The binder covers a surface of an interleukin 17-like protein from scallops (Pectinidae), where a helix mixes small hydrophobic side chains with arginines and lies beside strands and loops.

Target sequence: MLAVIEMVVSACVHTTSTCGTPARVNLAIQLRSARNSISPESLLLTARESDRQSSNVTTTILEGETNVCPENLNELDNTMHTPTRHRSTCPYYMVSEHNPNRFPATLTSVRCRCQQCLEAGGRSLENVCEPVYVTEVVLMQGECDNDVFQYNPTEIQIQVACTCARRREEESSSDNEGPIPI

Starting binder sequence: MIRIFVDGKEVERVDDDDRDLGYILAVSLLDEYPDALITAVIDEDGDYIVEVRRDKKTGLIRTRTYR

The predicted pose of the binder on its target:
């Protein structure tokens, strides 16, 4: 005959699904410190890896912007109120990028409207629109440690403009084209 | 001392006088208060004042500074 032992089990419901986010003031202090001390060269590799790992990014075209590439330069709006970015031969539009795993979570960036530079007669055959980047140090959410997310300094590239540039010479293309006809 | 205001109401004090920290603190509040005017008053042997807001039309962060 086995005695039934009634045990008062302190049932800890294992709720490991939540990790806390550090206070905004502490993240700000950490970011300020990181911007004073981090070597750009080591951060470039980290930024590329972190960008590929960010899956919750939401990009929104800002109010009044257009992502449409016009047929030629003469179709650009050129009133006195038209921002310079929309009057460029490589026009670009502003976007808001929201990443909840980043501090700061919201960044403003731009995108090119066109792949080719605009000309009066159409789109350039020789010149292409290329992004211009600046480098910025941000904090990216890392592993949960002691119920609090760790944040890691990370260098990212933010597109700030679009510019018209001469098409890059392709290595195989230049080898294979042969003599130029007269 | 850095004091942070949202639309004129003080919400935060930090025992530091670093201008870059004051700027980061102010800008990061725009995620929570996207339509507000955020003011950082940085007491560094006299007041240095930073106002930031998000321009609703462009989405750009606009900054003004005073001494």
């Amino acid at each position: 005959m086995l005695a039934v032992i009634e045990m008062v089990v302190s049932a800890c419901v294992h709720t490991t699904s939540t990790c806390g986010t550090p206070a905004r003031v502490n993240l700000a202090i950490q970011l300020r410190s990181a911007r004073n001390s981090i070597s750009p060269e080591s951060l470039l590799l980290t930024a590329r890896e972190s960008d590929r790992q960010s899956s919750n990014v939401t990009t929104t075209i800002l109010e009044g912007e257009t992502n449409v590439c016009p047929e030629n330069l003469n179709e650009l709006d050129n009133t006195m109120h038209t921002p310079t970015r929309h009057r460029s031969t490589c026009p670009y539009y502003m976007v808001s990028e929201h990443n909840p795993n980043r501090f700061p979570a919201t960044l403003t960036s731009v995108r090119c409207r066109c792949q080719q530079c605009l000309e009066a007669g159409g789109r350039s055959l020789e010149n292409v629109c290329e992004p211009v980047y600046v480098t910025e140090v941000v904090l990216m959410q890392g592993e949960c440690d002691n119920d609090v997310f760790q944040y890691n300094p990370t260098e990212i590239q933010i597109q700030v403009a679009c510019t018209c540039a001469r098409r890059r010479e392709e290595e195989s293309s230049s080898d294979n084209e042969g003599p130029i006809p007269i | 001392m850095i004091r942070i205001f949202v639309d004129g109401k003080e919400v935060e004090r930090v025992d530091d006088d670093d201008r870059d920290l004051g700027y980061i603190l102010a800008v990061s509040l725009l995620d929570e208060y996207p339509d507000a005017l955020i003011t950082a008053v940085i007491d560094e042997d006299g007041d240095y004042i930073v106002e930031v807001r998000r321009d609703k039309k462009t989405g750009l962060i606009r900054t003004r500074t005073y001494r």

Initially, the binder's first helix lies against the target's Val25, Ala28, Ile29 and Leu31, while the binder's Glu12 and Asp18 form salt bridges with the target's Arg24 and Arg32. All structures and binding outcomes here come from computer prediction, not measurement. Each candidate changes the binder and is compared with the baseline, the best design so far.

With S28I and L29Y, predicted affinity increases. In the binder's first helix, Ile28 gives up serine's hydrogen bond to the target's Arg24 and packs against its Phe103 and Pro104, plausibly better company for a hydrophobic group. Tyr29 keeps leucine's contact with Arg24. The pose also shifts, bringing the binder's Asp31 to the target's Leu107 and Thr108. Both changes enter the baseline.

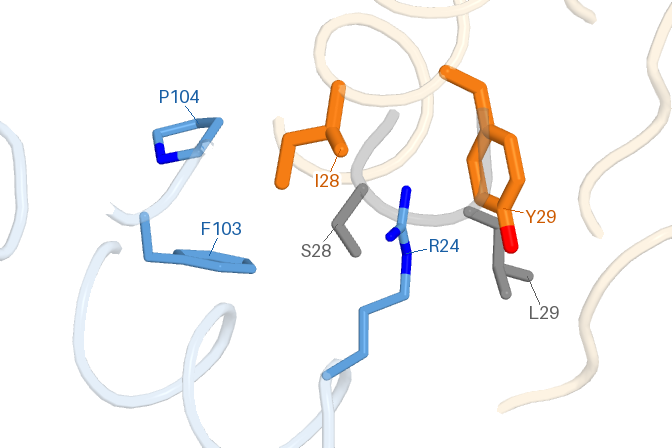
S28I and L29Y near the target's Arg24, Phe103 and Pro104, with old side chains gray, new ones orange and target residues blue. The close-ups each come from a single predicted structure, whose polar contacts are dashed; the text goes by what most predictions agree on, which may be fewer bonds.

D20A with Y29F leaves predicted affinity about level. These helix positions still touch the target's Arg32 and Arg24, respectively, so the carboxylate and hydroxyl appear dispensable. The binder's Glu32 loses a salt bridge to Arg24. The baseline stands.

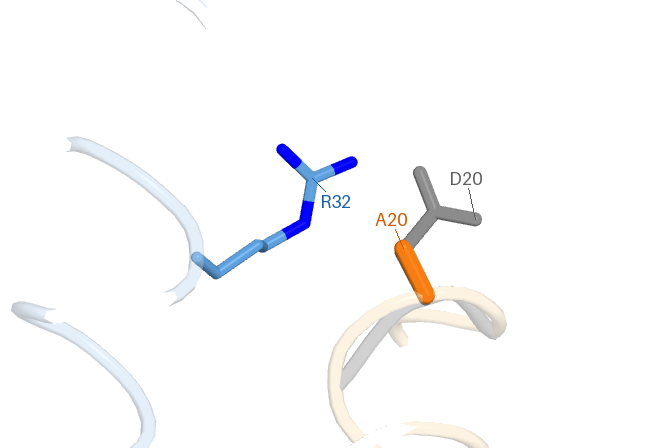
D20A beside the target's Arg32.

The candidate carrying D18R and G59A is predicted to bind far more weakly, with no reliable pose. Arginine replaces the binder's loop salt bridge to the target's Arg32 with a like charge, which may repel. Strand residue Gly59 only grazed the target, but a methyl group there could also interfere.

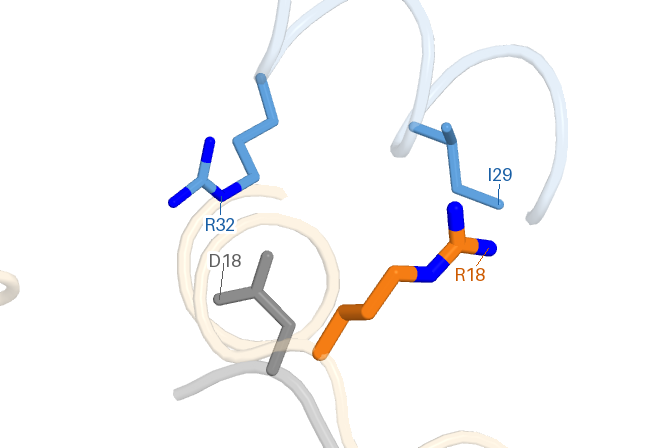
D18R overlaid on the baseline pose, near the target's Ile29 and Arg32.

I24A and E32S bring a large decrease in predicted affinity, and placement becomes uncertain. In the binder's helix, Ile24 packed against the target's Leu31 and Arg32, which alanine may be too short to reach. Serine cannot reproduce Glu32's salt bridge to the target's Arg24.

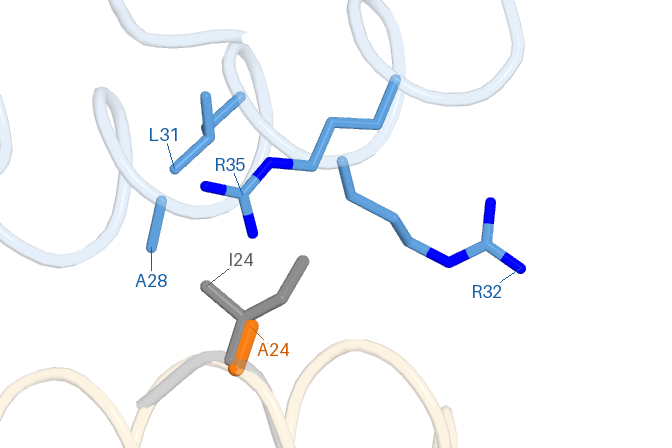
I24A overlaid on the baseline pose, with the target's Ala28, Leu31, Arg32 and Arg35.

Predicted affinity falls sharply for L21V with D55W. The binder's Leu21 rested on the target's Ala28 and Ile29; valine is shorter and less suited to a helix. Tryptophan adds bulk at a strand position that only brushed the target's Arg85. Without a dependable pose, either could be responsible.

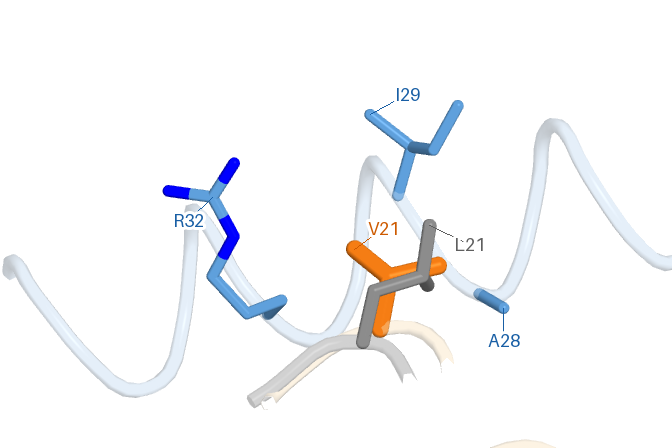
L21V near the target's Ala28, Ile29 and Arg32.

Combining L21D and R54F gives much weaker predicted binding and no trustworthy pose. Aspartate brings charge to the target's nonpolar Ala28 and Ile29, which is probably costly. Phenylalanine replaces a flexible strand arginine that lay against the target's Met94 and Thr108.

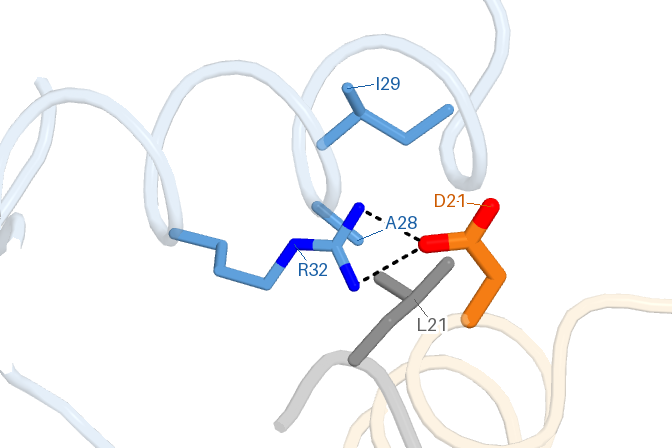
L21D near the target's Ala28, Ile29 and Arg32.

Under E12D and D20T, predicted affinity decreases greatly. Binder strand residue 12, now shorter, loses its salt bridge and hardly reaches the target's Arg24, while Thr20 retains contact with the target's Arg32. The lost bridge is a likely cause, though the binder's Arg54 also leaves the target's Met94.

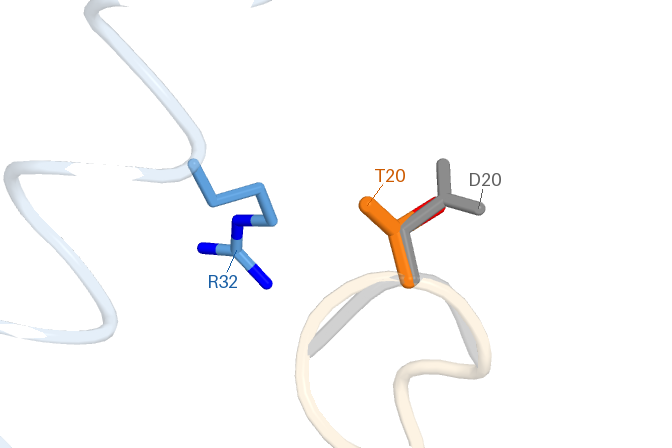
D20T beside the target's Arg32.

L21Y paired with E32I is predicted to bind much more weakly, and no clear pose emerges. Tyrosine may be too bulky for leucine's place on the target's Ala28 and Ile29, while isoleucine removes the binder's Glu32 salt bridge.

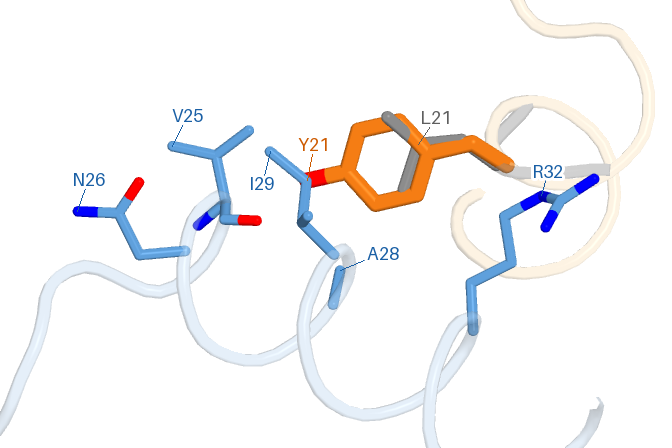
L21Y overlaid on the baseline pose, with the target's Val25, Ala28, Ile29 and Arg32.

For E12W and K56I, predicted affinity drops steeply, leaving the pose unresolved. Tryptophan cannot replace Glu12's charge pairing with the target's Arg24. Binder loop residue Lys56 made a backbone hydrogen bond to the target's Arg85, which a branched isoleucine might disturb.

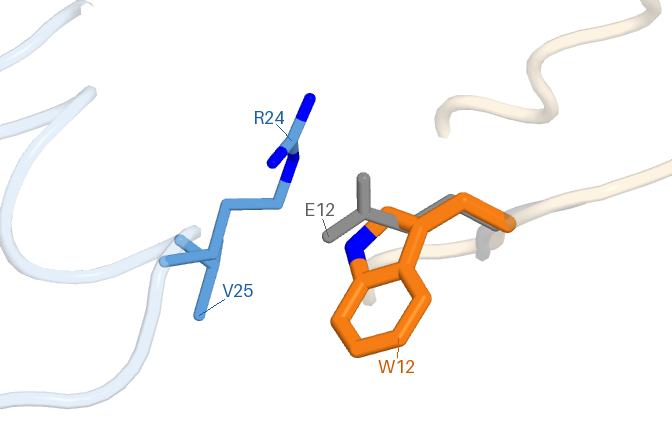
E12W overlaid on the baseline pose, near the target's Arg24 and Val25.

D55S and K57S greatly decrease predicted affinity, with no convincing pose. The binder's Asp55 scarcely met the target, and its Lys57 bonded backbone to backbone with the target's Thr84 and Arg85. Serine could do likewise, so the contacts do not explain the loss.

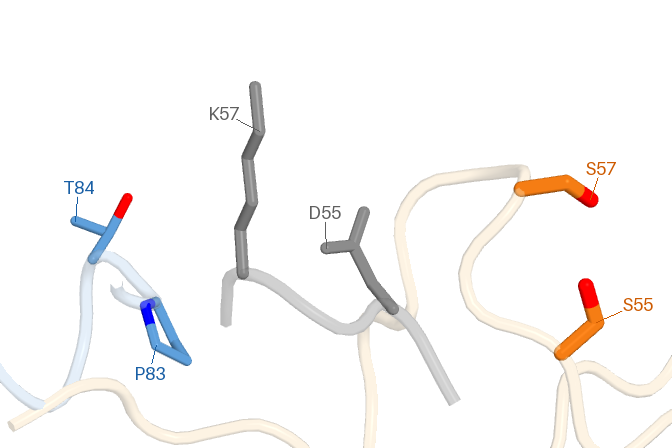
K57S and D55S overlaid on the baseline pose, near the target's Pro83 and Thr84.

With Y29F and K57A, the binder is predicted to bind more tightly. Phe29 still packs against the target's Arg24, and Ala57 preserves the backbone bonds to its Thr84 and Arg85. The binder's Glu32 trades its salt bridge for a hydrogen bond to the target's Thr106, and its Arg54 leaves the target's Met94. Y29F was neutral alongside D20A, hinting that removing the lysine helps, but neither change is isolated. Both join the baseline.

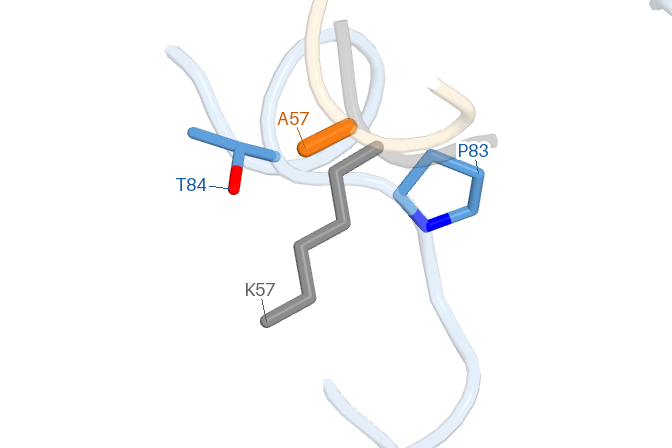
K57A beside the target's Pro83 and Thr84.

L21M with E32W lowers predicted affinity drastically, and the pose is uncertain. Methionine is hydrophobic but may fit the target's Ala28 and Ile29 less snugly than leucine. Tryptophan replaces the binder glutamate that bonded to the target's Thr106 and could crowd it.

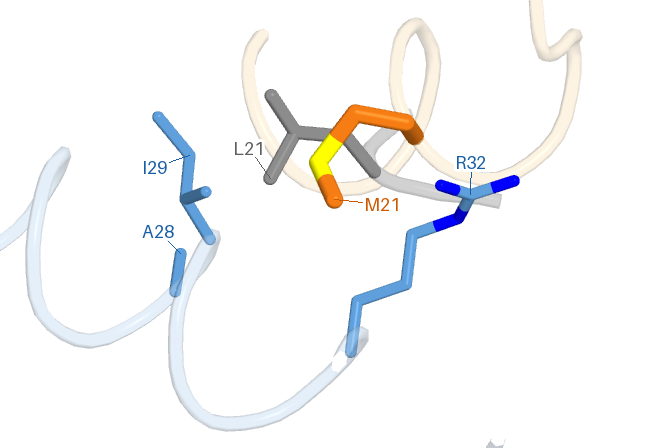
L21M near the target's Ala28, Ile29 and Arg32.

Much weaker binding is predicted for D18V and A57G, without a settled pose. Valine removes the salt bridge to the target's Arg32, and glycine may loosen the binder loop that pairs with the target's Thr84 and Arg85.

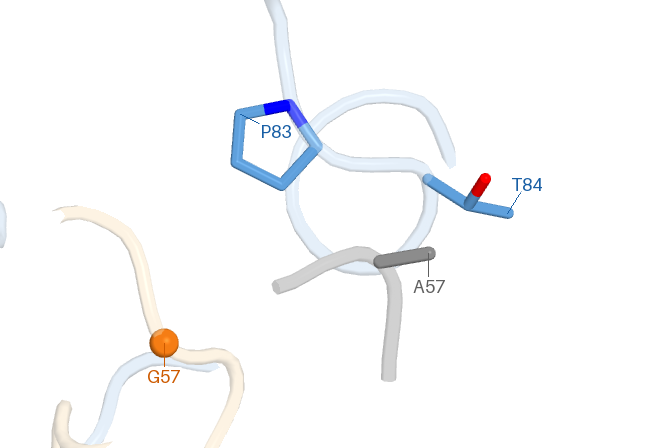
A57G overlaid on the baseline pose, near the target's Pro83 and Thr84.

E12D and D55Q produce a large decrease in predicted affinity and no credible pose. Aspartate may again fall short of the target's Arg24. However, every candidate altering the binder's Asp55 has also fared badly, despite its marginal contact with the target's Arg85.

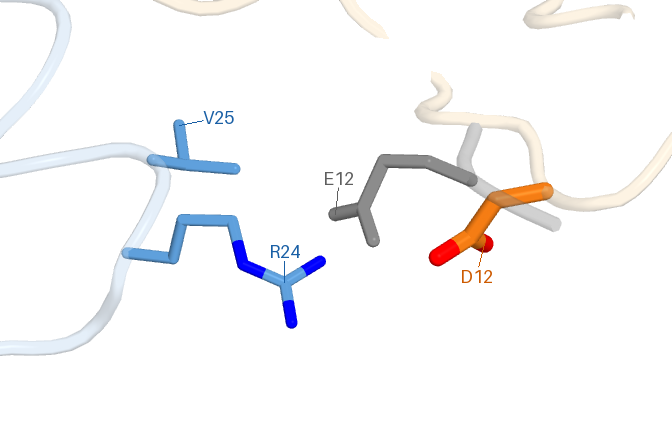
E12D overlaid on the baseline pose, near the target's Arg24 and Val25.

After E32S and A57N, predicted affinity is essentially unchanged. Ser32 loses steady contact with the target, while Asn57 adds packing and hydrogen bonding with the target's Thr84. These effects may cancel. Tolerance of serine here also suggests that I24A drove the earlier loss, although the baseline differed. Neither change is kept.

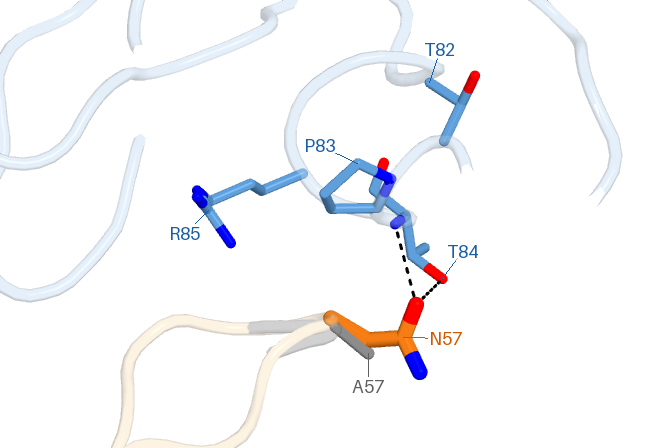
A57N among the target's Thr82, Pro83, Thr84 and Arg85.

The best design carries S28I, L29F and K57A and is predicted to bind far more tightly than the starting binder.

Final binder sequence: MIRIFVDGKEVERVDDDDRDLGYILAVIFLDEYPDALITAVIDEDGDYIVEVRRDKATGLIRTRTYR

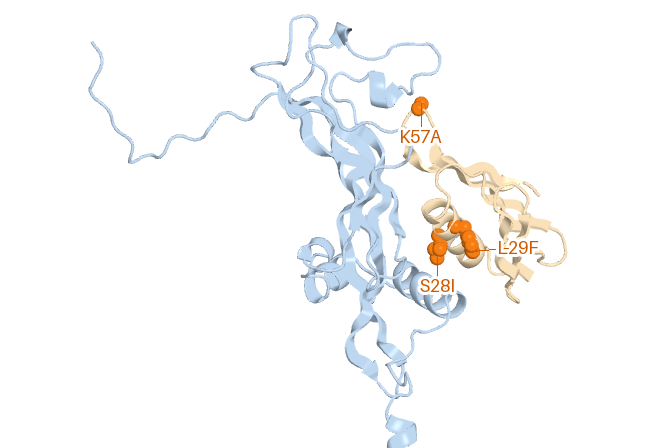
The final complex, with the target pale blue, the binder pale orange and side chains differing from the start as orange spheres.

Because changes came in pairs, preferences at single positions remain inferences. The predictions favor a hydrophobic helix face: binder Leu21 on the target's Ala28 and Ile29, Ile24 on its Leu31, Ile28 on its Phe103 and Pro104, and an aromatic residue 29 on its Arg24. They also favor acids at binder positions 12 and 18, with glutamate's reach at 12, pairing with the target's Arg24 and Arg32. The binder's Asp31 hydrogen bonds to the target's Thr108, and alanine or asparagine at binder position 57 supports backbone pairing with the target's Thr84 and Arg85. The predictions argue against replacing the binder's Leu21 or Asp55, shrinking its Ile24, or shortening, neutralizing or reversing the acids at 12 and 18.